Designing a nanobody against ribosome-binding factor A

The site on ribosome-binding factor A from a Clostridia bacterium poses a mixed chemical problem. Its helices and strands offer hydrophobic side chains, while the neighbouring loops present exposed backbone and charged groups. A binder has to cover the former without stripping water from polar atoms and leaving them unpaired. All structures and binding outcomes here come from computation, and none has been measured.

The target sequence is: MPNIDRVNSELQKHISEIIMHELRDPRLCGILTVIEVRTTNDLSYARVHVSYYGDEDKRKAVFDALKSSVNYIRRLLKTRVLLRNIPTLQIVEDTSAEYSVRISKIIDEATKNLKDDENI

The starting nanobody, which is the first baseline, is: DVQLVESGGGVVQPGGSLRLSCVASGYIINRFIVGWYRQAPGKEREKVAHILFPDRTSYADSAKGRFTISRDESKNTVYLQMNSLRPEDTAAYYCRAGFPFLKWSYWGQGTLVTVSS

Modelled complex:
């Protein structure tokens, strides 16, 4: 009996990995961060909140590419997570200035040290 | 797969210059943090500089004012221009590509820089 918080955490992890490693759309640039996933209790639908750090002139194209990839992402999730149903995904842009500052600090700390596998 | 190939290392006298190149797989240069690290004999590997889209750069204190990181998207290449080289810059120089959390990183094989008379 998975609770929804565990479902959201698993989806966030695997969607992040797919976005970073599996999407090859040439419109994708900059850093895309999955901030959170909010899934309905019946697992039919999930809102995927994504922040973009990069050239603002390219934001629209980047999110158009990401949104066009949701069916592909969902297909990959079917082989990566153990859920009775993989929800339909909706990409939601996060434009918070707070997150842009956070991501900059994370980058600075991670590139300062040779820690390959840890979040800060 | 991600591949990083460094070149441009060599032997140079103090005060000289070298330009290092890191040719990356095409999708990396605009989506990953790309940086240069170096390891001198008997020392730990240390950051020299990094660049990320749209050209945010950062430098170690030892590199500021002497080294410049840049990229050329059309050639899928990140450069490190090293000026006013000193004997203490002698090291193997490595290109690294990674994401913010750096849960996974990719490294080149390295290129050797020797600064001596």
């Amino acid at each position: 009996m998975p609770n929804i918080d565990r479902v959201n955490s698993e989806l966030q992890k695997h969607i992040s990995e797919i976005i970073m490693h599996e999407l090859r759309d040439p419109r994708l640039c900059g850093i895309l961060t999955v901030i959170e996933v909010r899934t309905t209790n019946d697992l039919s639908y999930a809102r995927v909140h994504v922040s973009y750090y990069g050239d603002e002139d390219k934001r629209k194209a980047v999110f158009d590419a990401l949104k066009s990839s949701v069916n592909y992402i969902r297909r990959l999730l079917k082989t990566r997570v153990l859920l009775r149903n993989i929800p339909t995904l909706q990409i939601v842009e996060d434009t918070s200035a707070e997150y842009s500052v956070r991501i900059s600090k994370i980058i600075d700390e991670a590139t300062k040290n040779l820690k390959d596998d840890e979040n800060i | 797969d991600v591949q990083l190939v460094e070149s441009g290392g060599g032997v140079v006298q103090p005060g000289g210059s070298l330009r290092l190149s890191c040719v990356a797989s095409g999708y990396i240069i605009n989506r990953f943090i790309v940086g240069w690290y170096r390891q001198a004999p008997g020392k730990e590997r240390e950051k020299v500089a990094h660049i990320l889209f749209p050209d945010r750069t950062s430098y170690a204190d030892s590199a500021k004012g002497r080294f410049t990181i840049s990229r050329d998207e059309s050639k899928n290449t990140v450069y490190l221009q090293m000026n006013s080289l000193r004997p203490e810059d002698t090291a193997a120089y490595y290109c690294r590509a990674g994401f913010p959390f750096l849960k996974w990183s990719y490294w080149g094989q390295g290129t050797l820089v020797t600064v001596s008379s």

Residues are numbered sequentially along each chain, with no antibody numbering scheme. Mutated positions always belong to the binder, and each design is built on and compared with the current baseline.

Design 1 changes F to T at position 32 in CDR1 and W to I at position 104 in CDR3. F32 has no steady contact, while W104 lies against the target's M20 and H21. Predicted affinity turns out about the same, and the baseline stays. The variant has no reliable pose, so the tie is weak evidence that either aromatic ring is dispensable.

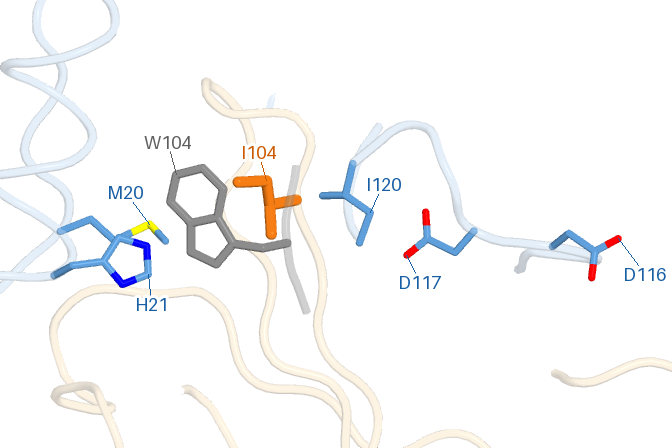
W to I at position 104 near target M20 and H21, with the old side chain gray, the new one orange and target residues blue. These views use one predicted model apiece and draw its polar contacts as dashes; some don't hold up in repeat predictions, and the text doesn't count them.

Design 2 changes N to G at position 30 in CDR1, and L to V at 52 and P to T at 54 in CDR2. N30 touches target C29 and pairs backbones with G30, L52 rests on target I31 and Y53, and P54 grazes target D55. The modelled hold is weaker, and the pose is uncertain. A shorter side chain at 52 may fall short of its hydrophobic partners, though any of the three mutations could be responsible.

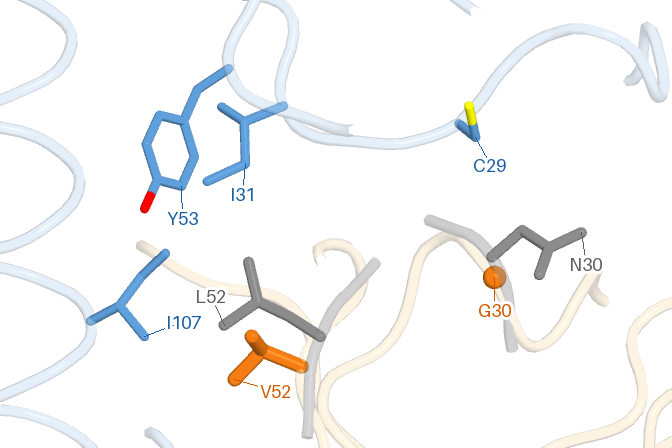
L to V at position 52 and N to G at 30, with target C29, I31 and Y53.

Design 3 changes R to Y at position 31 in CDR1, and S to T at 105 and Y to V at 106 in CDR3. Only R31 has steady contacts, hydrogen bonding to the backbone of target I19 and L23 and lying against L28 and C29. This binder is predicted to underperform the baseline, with no dependable pose. Arginine can donate hydrogen bonds to several carbonyls at once and tyrosine cannot, which makes position 31 the likeliest cause.

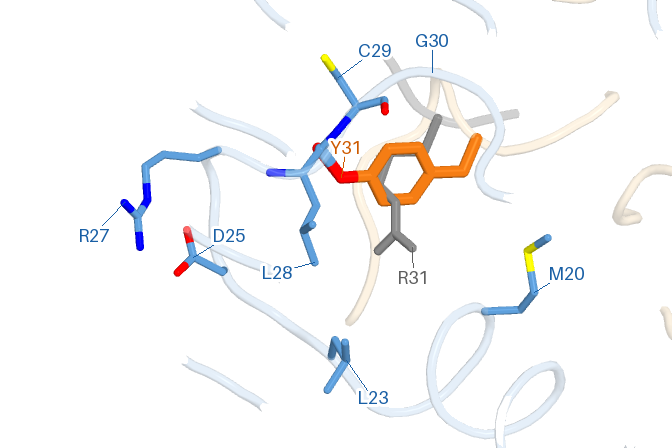
R to Y at position 31, with target M20, L23, L28 and C29.

Design 4 changes H to T at position 50, F to Q at 53 and L to H at 102. H50 touches and hydrogen bonds to target T111, F53 covers target C29, G30, G54 and D55, and L102 meets target A110. So edited, the binder is expected to bind less strongly. Its placement is unresolved, and with three contacts altered together the loss cannot be assigned.

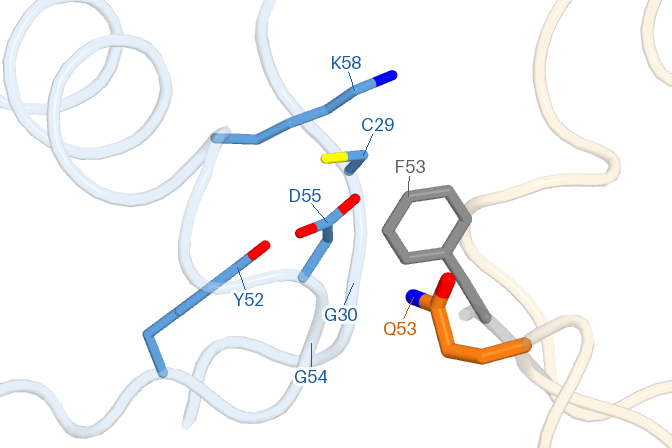
F to Q at position 53, laid onto the baseline pose near target C29, G30, G54 and D55.

Design 5 changes F to S at position 53 and R to H at 56, both in CDR2. F53 covers the target loops just described, while R56 hydrogen bonds to target Y53 and forms a salt bridge with D108. Computed affinity turns out higher, and this becomes the baseline. Both new residues hydrogen bond to target D55, and H56 also rests on Y53 and G54. The binder's Y37, H50 and L52 gain packing on target T111, I107 and G30 respectively, although N30 loses its backbone bond. Smaller polar residues probably suit the exposed aspartate and let neighbours settle closer, but the credit belongs to the pair.

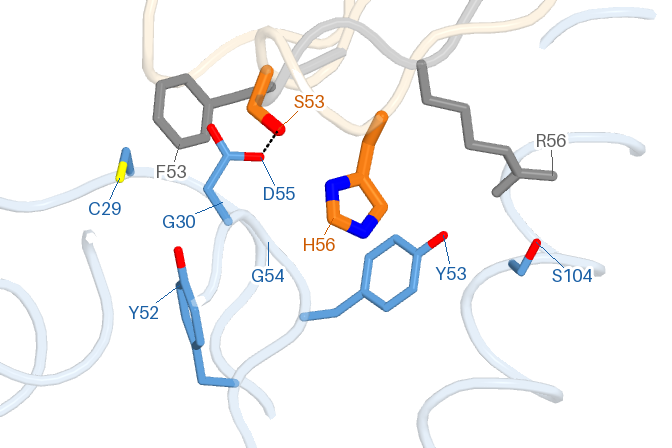
F to S at position 53 and R to H at 56, with target Y53, G54 and D55.

Design 6 changes D to S at position 55 and L to I at 102. The binder's D55 makes a backbone hydrogen bond to the target's D55, bringing like charges together, and L102 lies on target M20 and H21 in this baseline. The predicted hold is essentially unchanged, so neither mutation is kept. S55 preserves the backbone bond and adds another hydrogen bond to that aspartate, and I102 keeps the same partners. However, H56 loses its own bond to the aspartate and the binder's Y27 leaves target R24, which may offset the relief from repulsion.

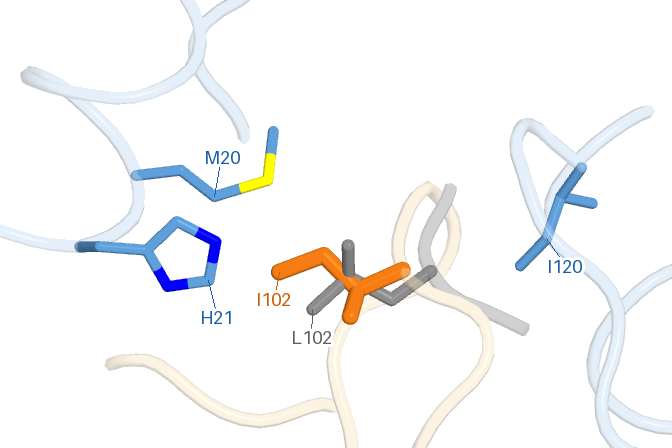
L to I at position 102, with target M20 and H21.

Design 7 changes S to R at position 58, R to F at 96 and W to Y at 104. S58 grazes target D108, R96 bonds to the backbone of target N113 and pairs with D116, and W104 brushes target D117 and I120. In the model this binder roughly matches the baseline, which stands. R58 forms a salt bridge with target D108, F96 meets L114 and Y104 meets H21. The bonds from R96 disappear, as does the one from S53 to target D55, so gains and losses plausibly cancel.

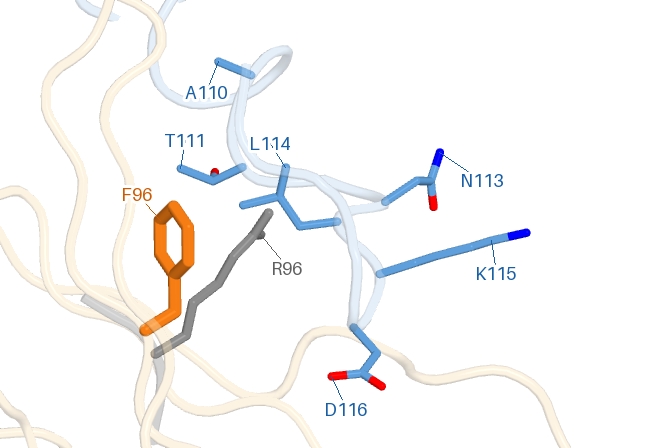
R to F at position 96, with target N113, L114 and D116.

Design 8 changes H to R at position 56 and F to N at 101. H56 rests on target Y53 and G54 and bonds to D55, while F101 sits among target I31, I103 and I106. These mutations are predicted to weaken binding. R56 keeps the packing but bonds to target Y53 instead of D55, and N101 hardly reaches I106. Uncovering a cluster of isoleucines is a likely cost, though the arginine may contribute.

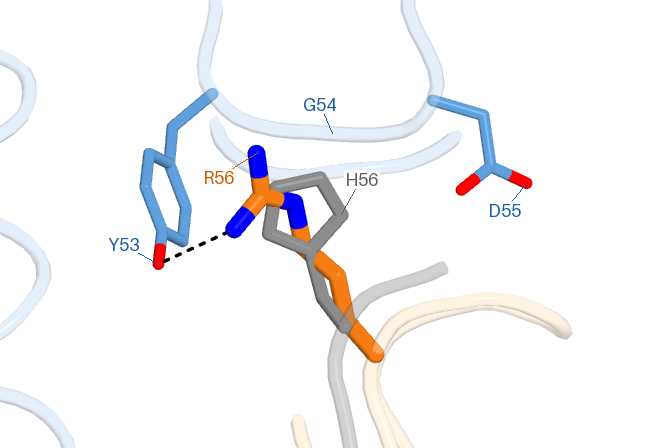
H to R at position 56, with target Y53, G54 and D55.

Design 9 changes H to R at position 50, S to T at 53 and H to F at 56. H50 contacts target I107 and bonds to T111, and the other two bond to target D55. Predicted affinity falls far lower, and no trustworthy pose emerges. Phenylalanine cannot donate a hydrogen bond to the aspartate, and a long, charged arginine may fit poorly against the helix, but both explanations are tentative.

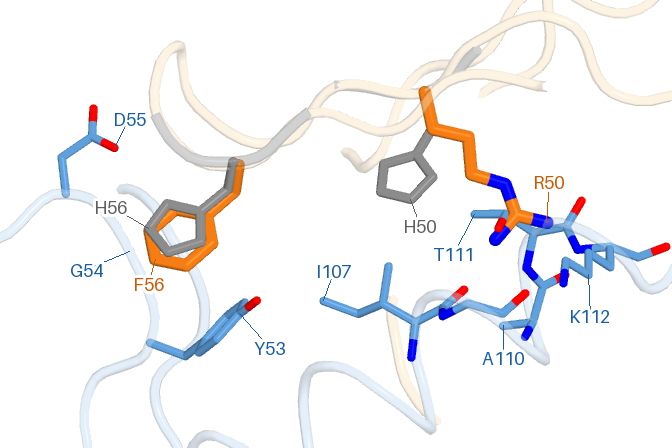
H to R at position 50 and H to F at 56, laid onto the baseline pose near target D55, I107 and T111.

Design 10 changes P to A at position 54 and F to D at 99. P54 only skims target D55, while F99 in CDR3 packs against target M20 and H21. The modelled hold is stronger, and both mutations enter the baseline. A54 makes a backbone hydrogen bond to target D55, consistent with alanine having the amide hydrogen that proline lacks. D99 scarcely touches target M20, so its contacts explain no gain. The new bond is the more evident reason, although neither mutation is tested alone.

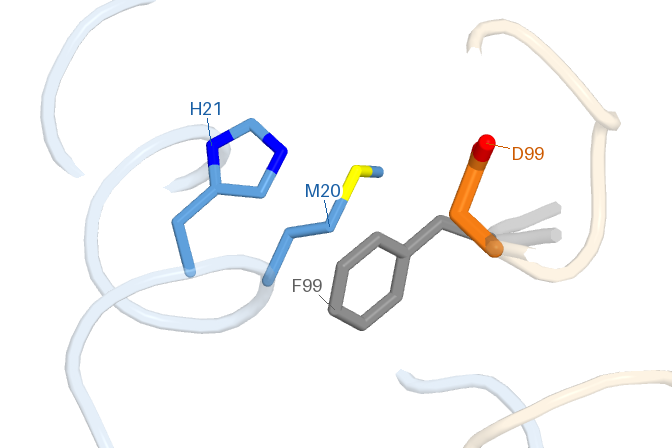
F to D at position 99, with target M20 and H21.

Design 11 changes R to W at position 31, L to N at 52 and P to K at 100. R31 bonds to the backbone of target I19 and L23, L52 covers target G30, I31 and Y53, and P100 also touches I31. This binder is predicted to underperform the baseline by a wide margin, and its pose is unreliable. It probably suffers both from losing the arginine's bonds and from putting polar groups against a hydrophobic isoleucine.

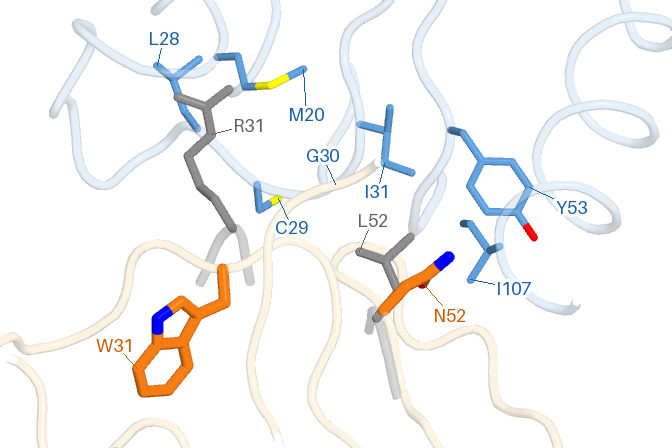
R to W at position 31 and L to N at 52, laid onto the baseline pose near target L28, I31 and Y53.

Design 12 changes S to F at position 53 and H to R at 56, restoring the starting residues. S53 bonds to target D55, and H56 rests on target Y53 and G54. The binder is expected to bind far less strongly and has no convincing pose. This agrees with design 5 in favoring the smaller pair, again without separating the two.

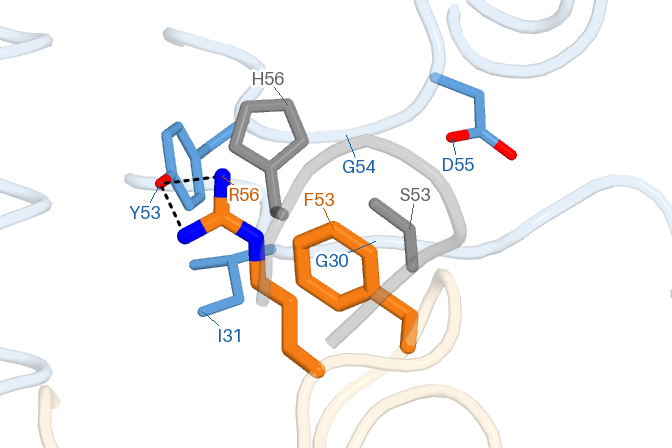
S to F at position 53 and H to R at 56, with target Y53, G54 and D55.

Design 13 changes S to N at position 53 and K to E at 103. S53 bonds to target D55, and K103 hovers by the acidic target residues D116, D117 and E118. Computed affinity turns out much lower. N53 touches target G54 and D55 without the hydrogen bond, and E103 has no steady contact. The binder's R96 and S105 lose their bonds to target D116, and its R45 leaves L114. The charge reversal may repel the acidic tail, adding to the loss at 53.

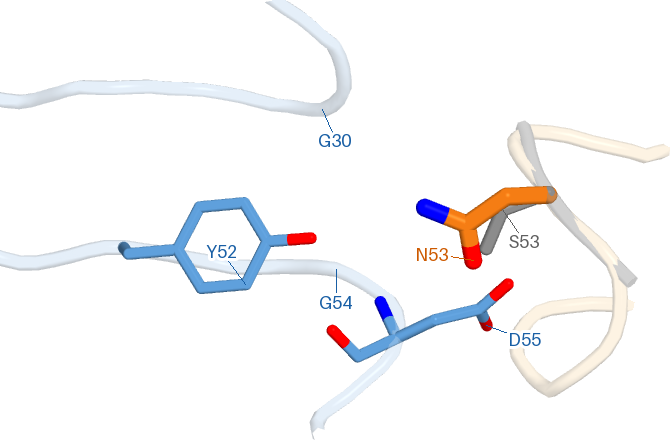
S to N at position 53, with target G54 and D55.

Design 14 changes H to K at position 50 and R to Y at 96. H50 contacts target I107 and bonds to T111, while R96 bonds to the backbone of target N113 and pairs with D116. The predicted hold is far weaker, with no settled pose. An aromatic residue at 96 is tolerated in design 7, albeit with other mutations, so suspicion leans toward a long cation at 50, as in design 9.

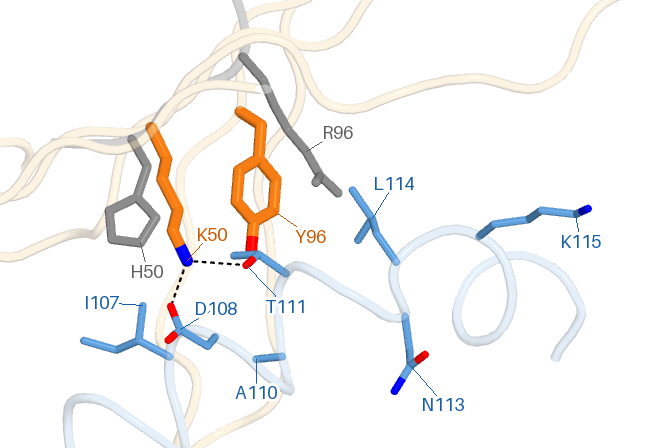
R to Y at position 96 and H to K at 50, with target I107, T111 and N113.

Design 15 changes G to I at position 98, F to L at 101 and L to F at 102, all in CDR3. G98 has no steady contact, F101 sits on target I31, I103 and I106, and L102 now touches target A110 and T111. This binder is predicted to outbind the baseline and replaces it. F102 takes over the isoleucine cluster and also reaches target I107 and A110, while L101 moves to E17, M20 and H21, and I98 meets T111. D99 gains a hydrogen bond to target H21, though H50 loses its bond to T111. The rearranged loop seems to cover both hydrophobic patches more fully, a gain that belongs to the three mutations together.

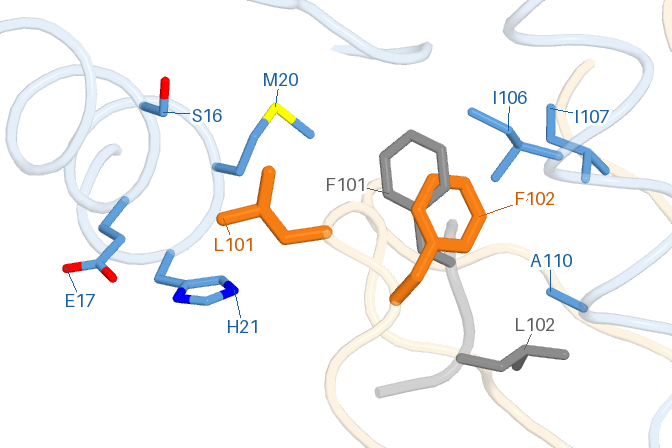
L to F at position 102 and F to L at 101, with target M20, H21, I106, I107 and A110.

Design 16 changes I to L at position 33 and P to V at 100. I33 touches target I107, and P100 now touches target M20. With these mutations the binder is expected to bind less strongly. L33 keeps its partner and V100 reaches target I31, I106 and I107, but the binder's K47 lets go of target T111 and H50 leaves I107. CDR1 gains some contacts, apparently too little to compensate. Proline may help hold the loop in shape, though the leucine could also disturb the packing.

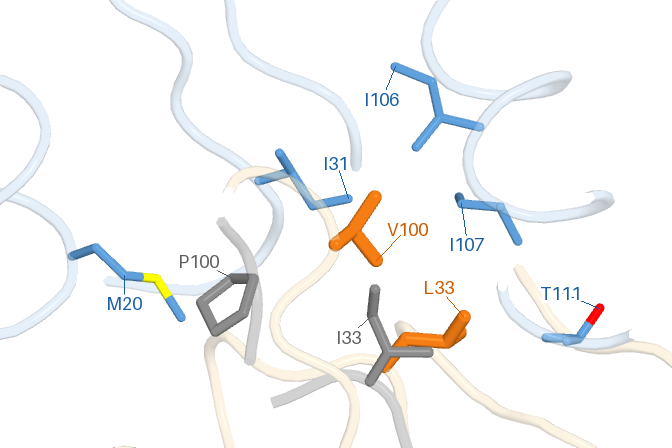
P to V at position 100 and I to L at 33, with target M20, I31, I106 and I107.

Design 17 changes I to Y at position 33, L to F at 52 and F to Y at 102. I33 touches target I107, L52 covers target G30, I31 and Y53, and F102 fills the isoleucine cluster. Predicted affinity turns out far lower, and the pose is in doubt. All three side chains grow and two gain hydroxyls, which probably crowds a closely packed, nonpolar surface.

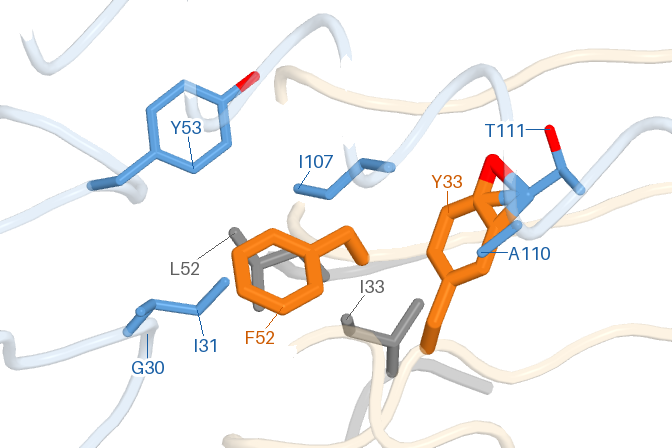
L to F at position 52 and I to Y at 33, with target I31, Y53 and I107.

Design 18 changes D to R at position 55 and R to L at 96. The binder's D55 bonds through backbone to target D55 and lies near the like charges of that residue and D57, while R96 bonds to the backbone of target A110 and N113. The modelled hold is much weaker, and the pose shifts. R55 keeps the backbone bond but forms no salt bridge, L96 barely reaches target T111, and the binder's Y37 and K47 lose their bonds to T111. Losing R96 may loosen this end of the interface, here without the new salt bridges that accompany its replacement in design 7.

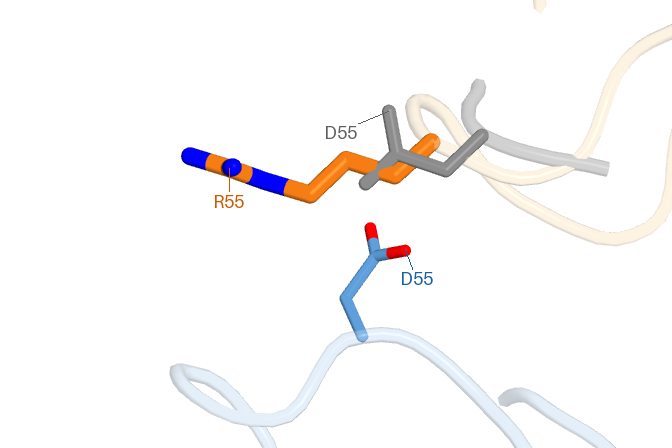
D to R at position 55, with target D55.

The best design overall is design 15, which carries the mutations of designs 5 and 10 along with its own. It is predicted to bind far better than the start, with a confidently modelled interface.

Its sequence is: DVQLVESGGGVVQPGGSLRLSCVASGYIINRFIVGWYRQAPGKEREKVAHILSADHTSYADSAKGRFTISRDESKNTVYLQMNSLRPEDTAAYYCRAIDPLFKWSYWGQGTLVTVSS

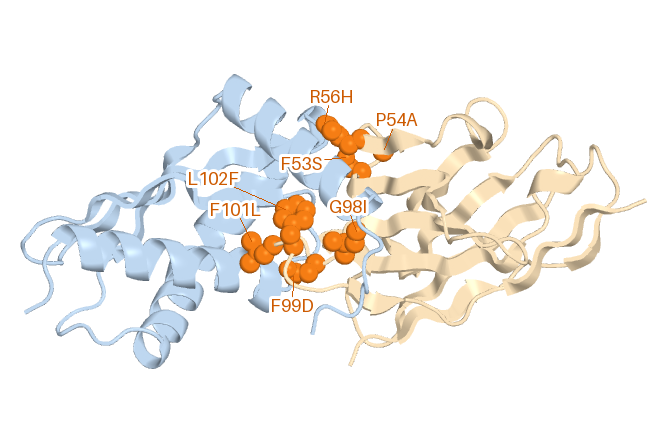
The final complex, with the target pale blue, the binder pale orange and side chains that differ from the start shown as orange spheres.

For this target, the predictions favor hydrophobic coverage edged by well-placed hydrogen bonds. The binder needs an aromatic ring over target I31, I103 and I106, supplied by F102, with modest aliphatic residues at 33, 52, 98 and 101 and proline at 100. At the target's D55 loop, the favored set is S53, A54 and H56, which are compact and able to donate hydrogen bonds. R31 secures the backbone of target I19 and L23, while Y37, K47, H50 and R96 hold the stretch from target I107 to L114.

The predictions argue against aromatic replacements at 31, long cations at 50, larger residues at 53, an acid at 103, and polar groups or extra bulk over the isoleucines. Removing the like charge at binder position 55 brings no predicted gain in either design that tries it. Because every design combines mutations, these preferences are firmer for groups of residues than for any single position.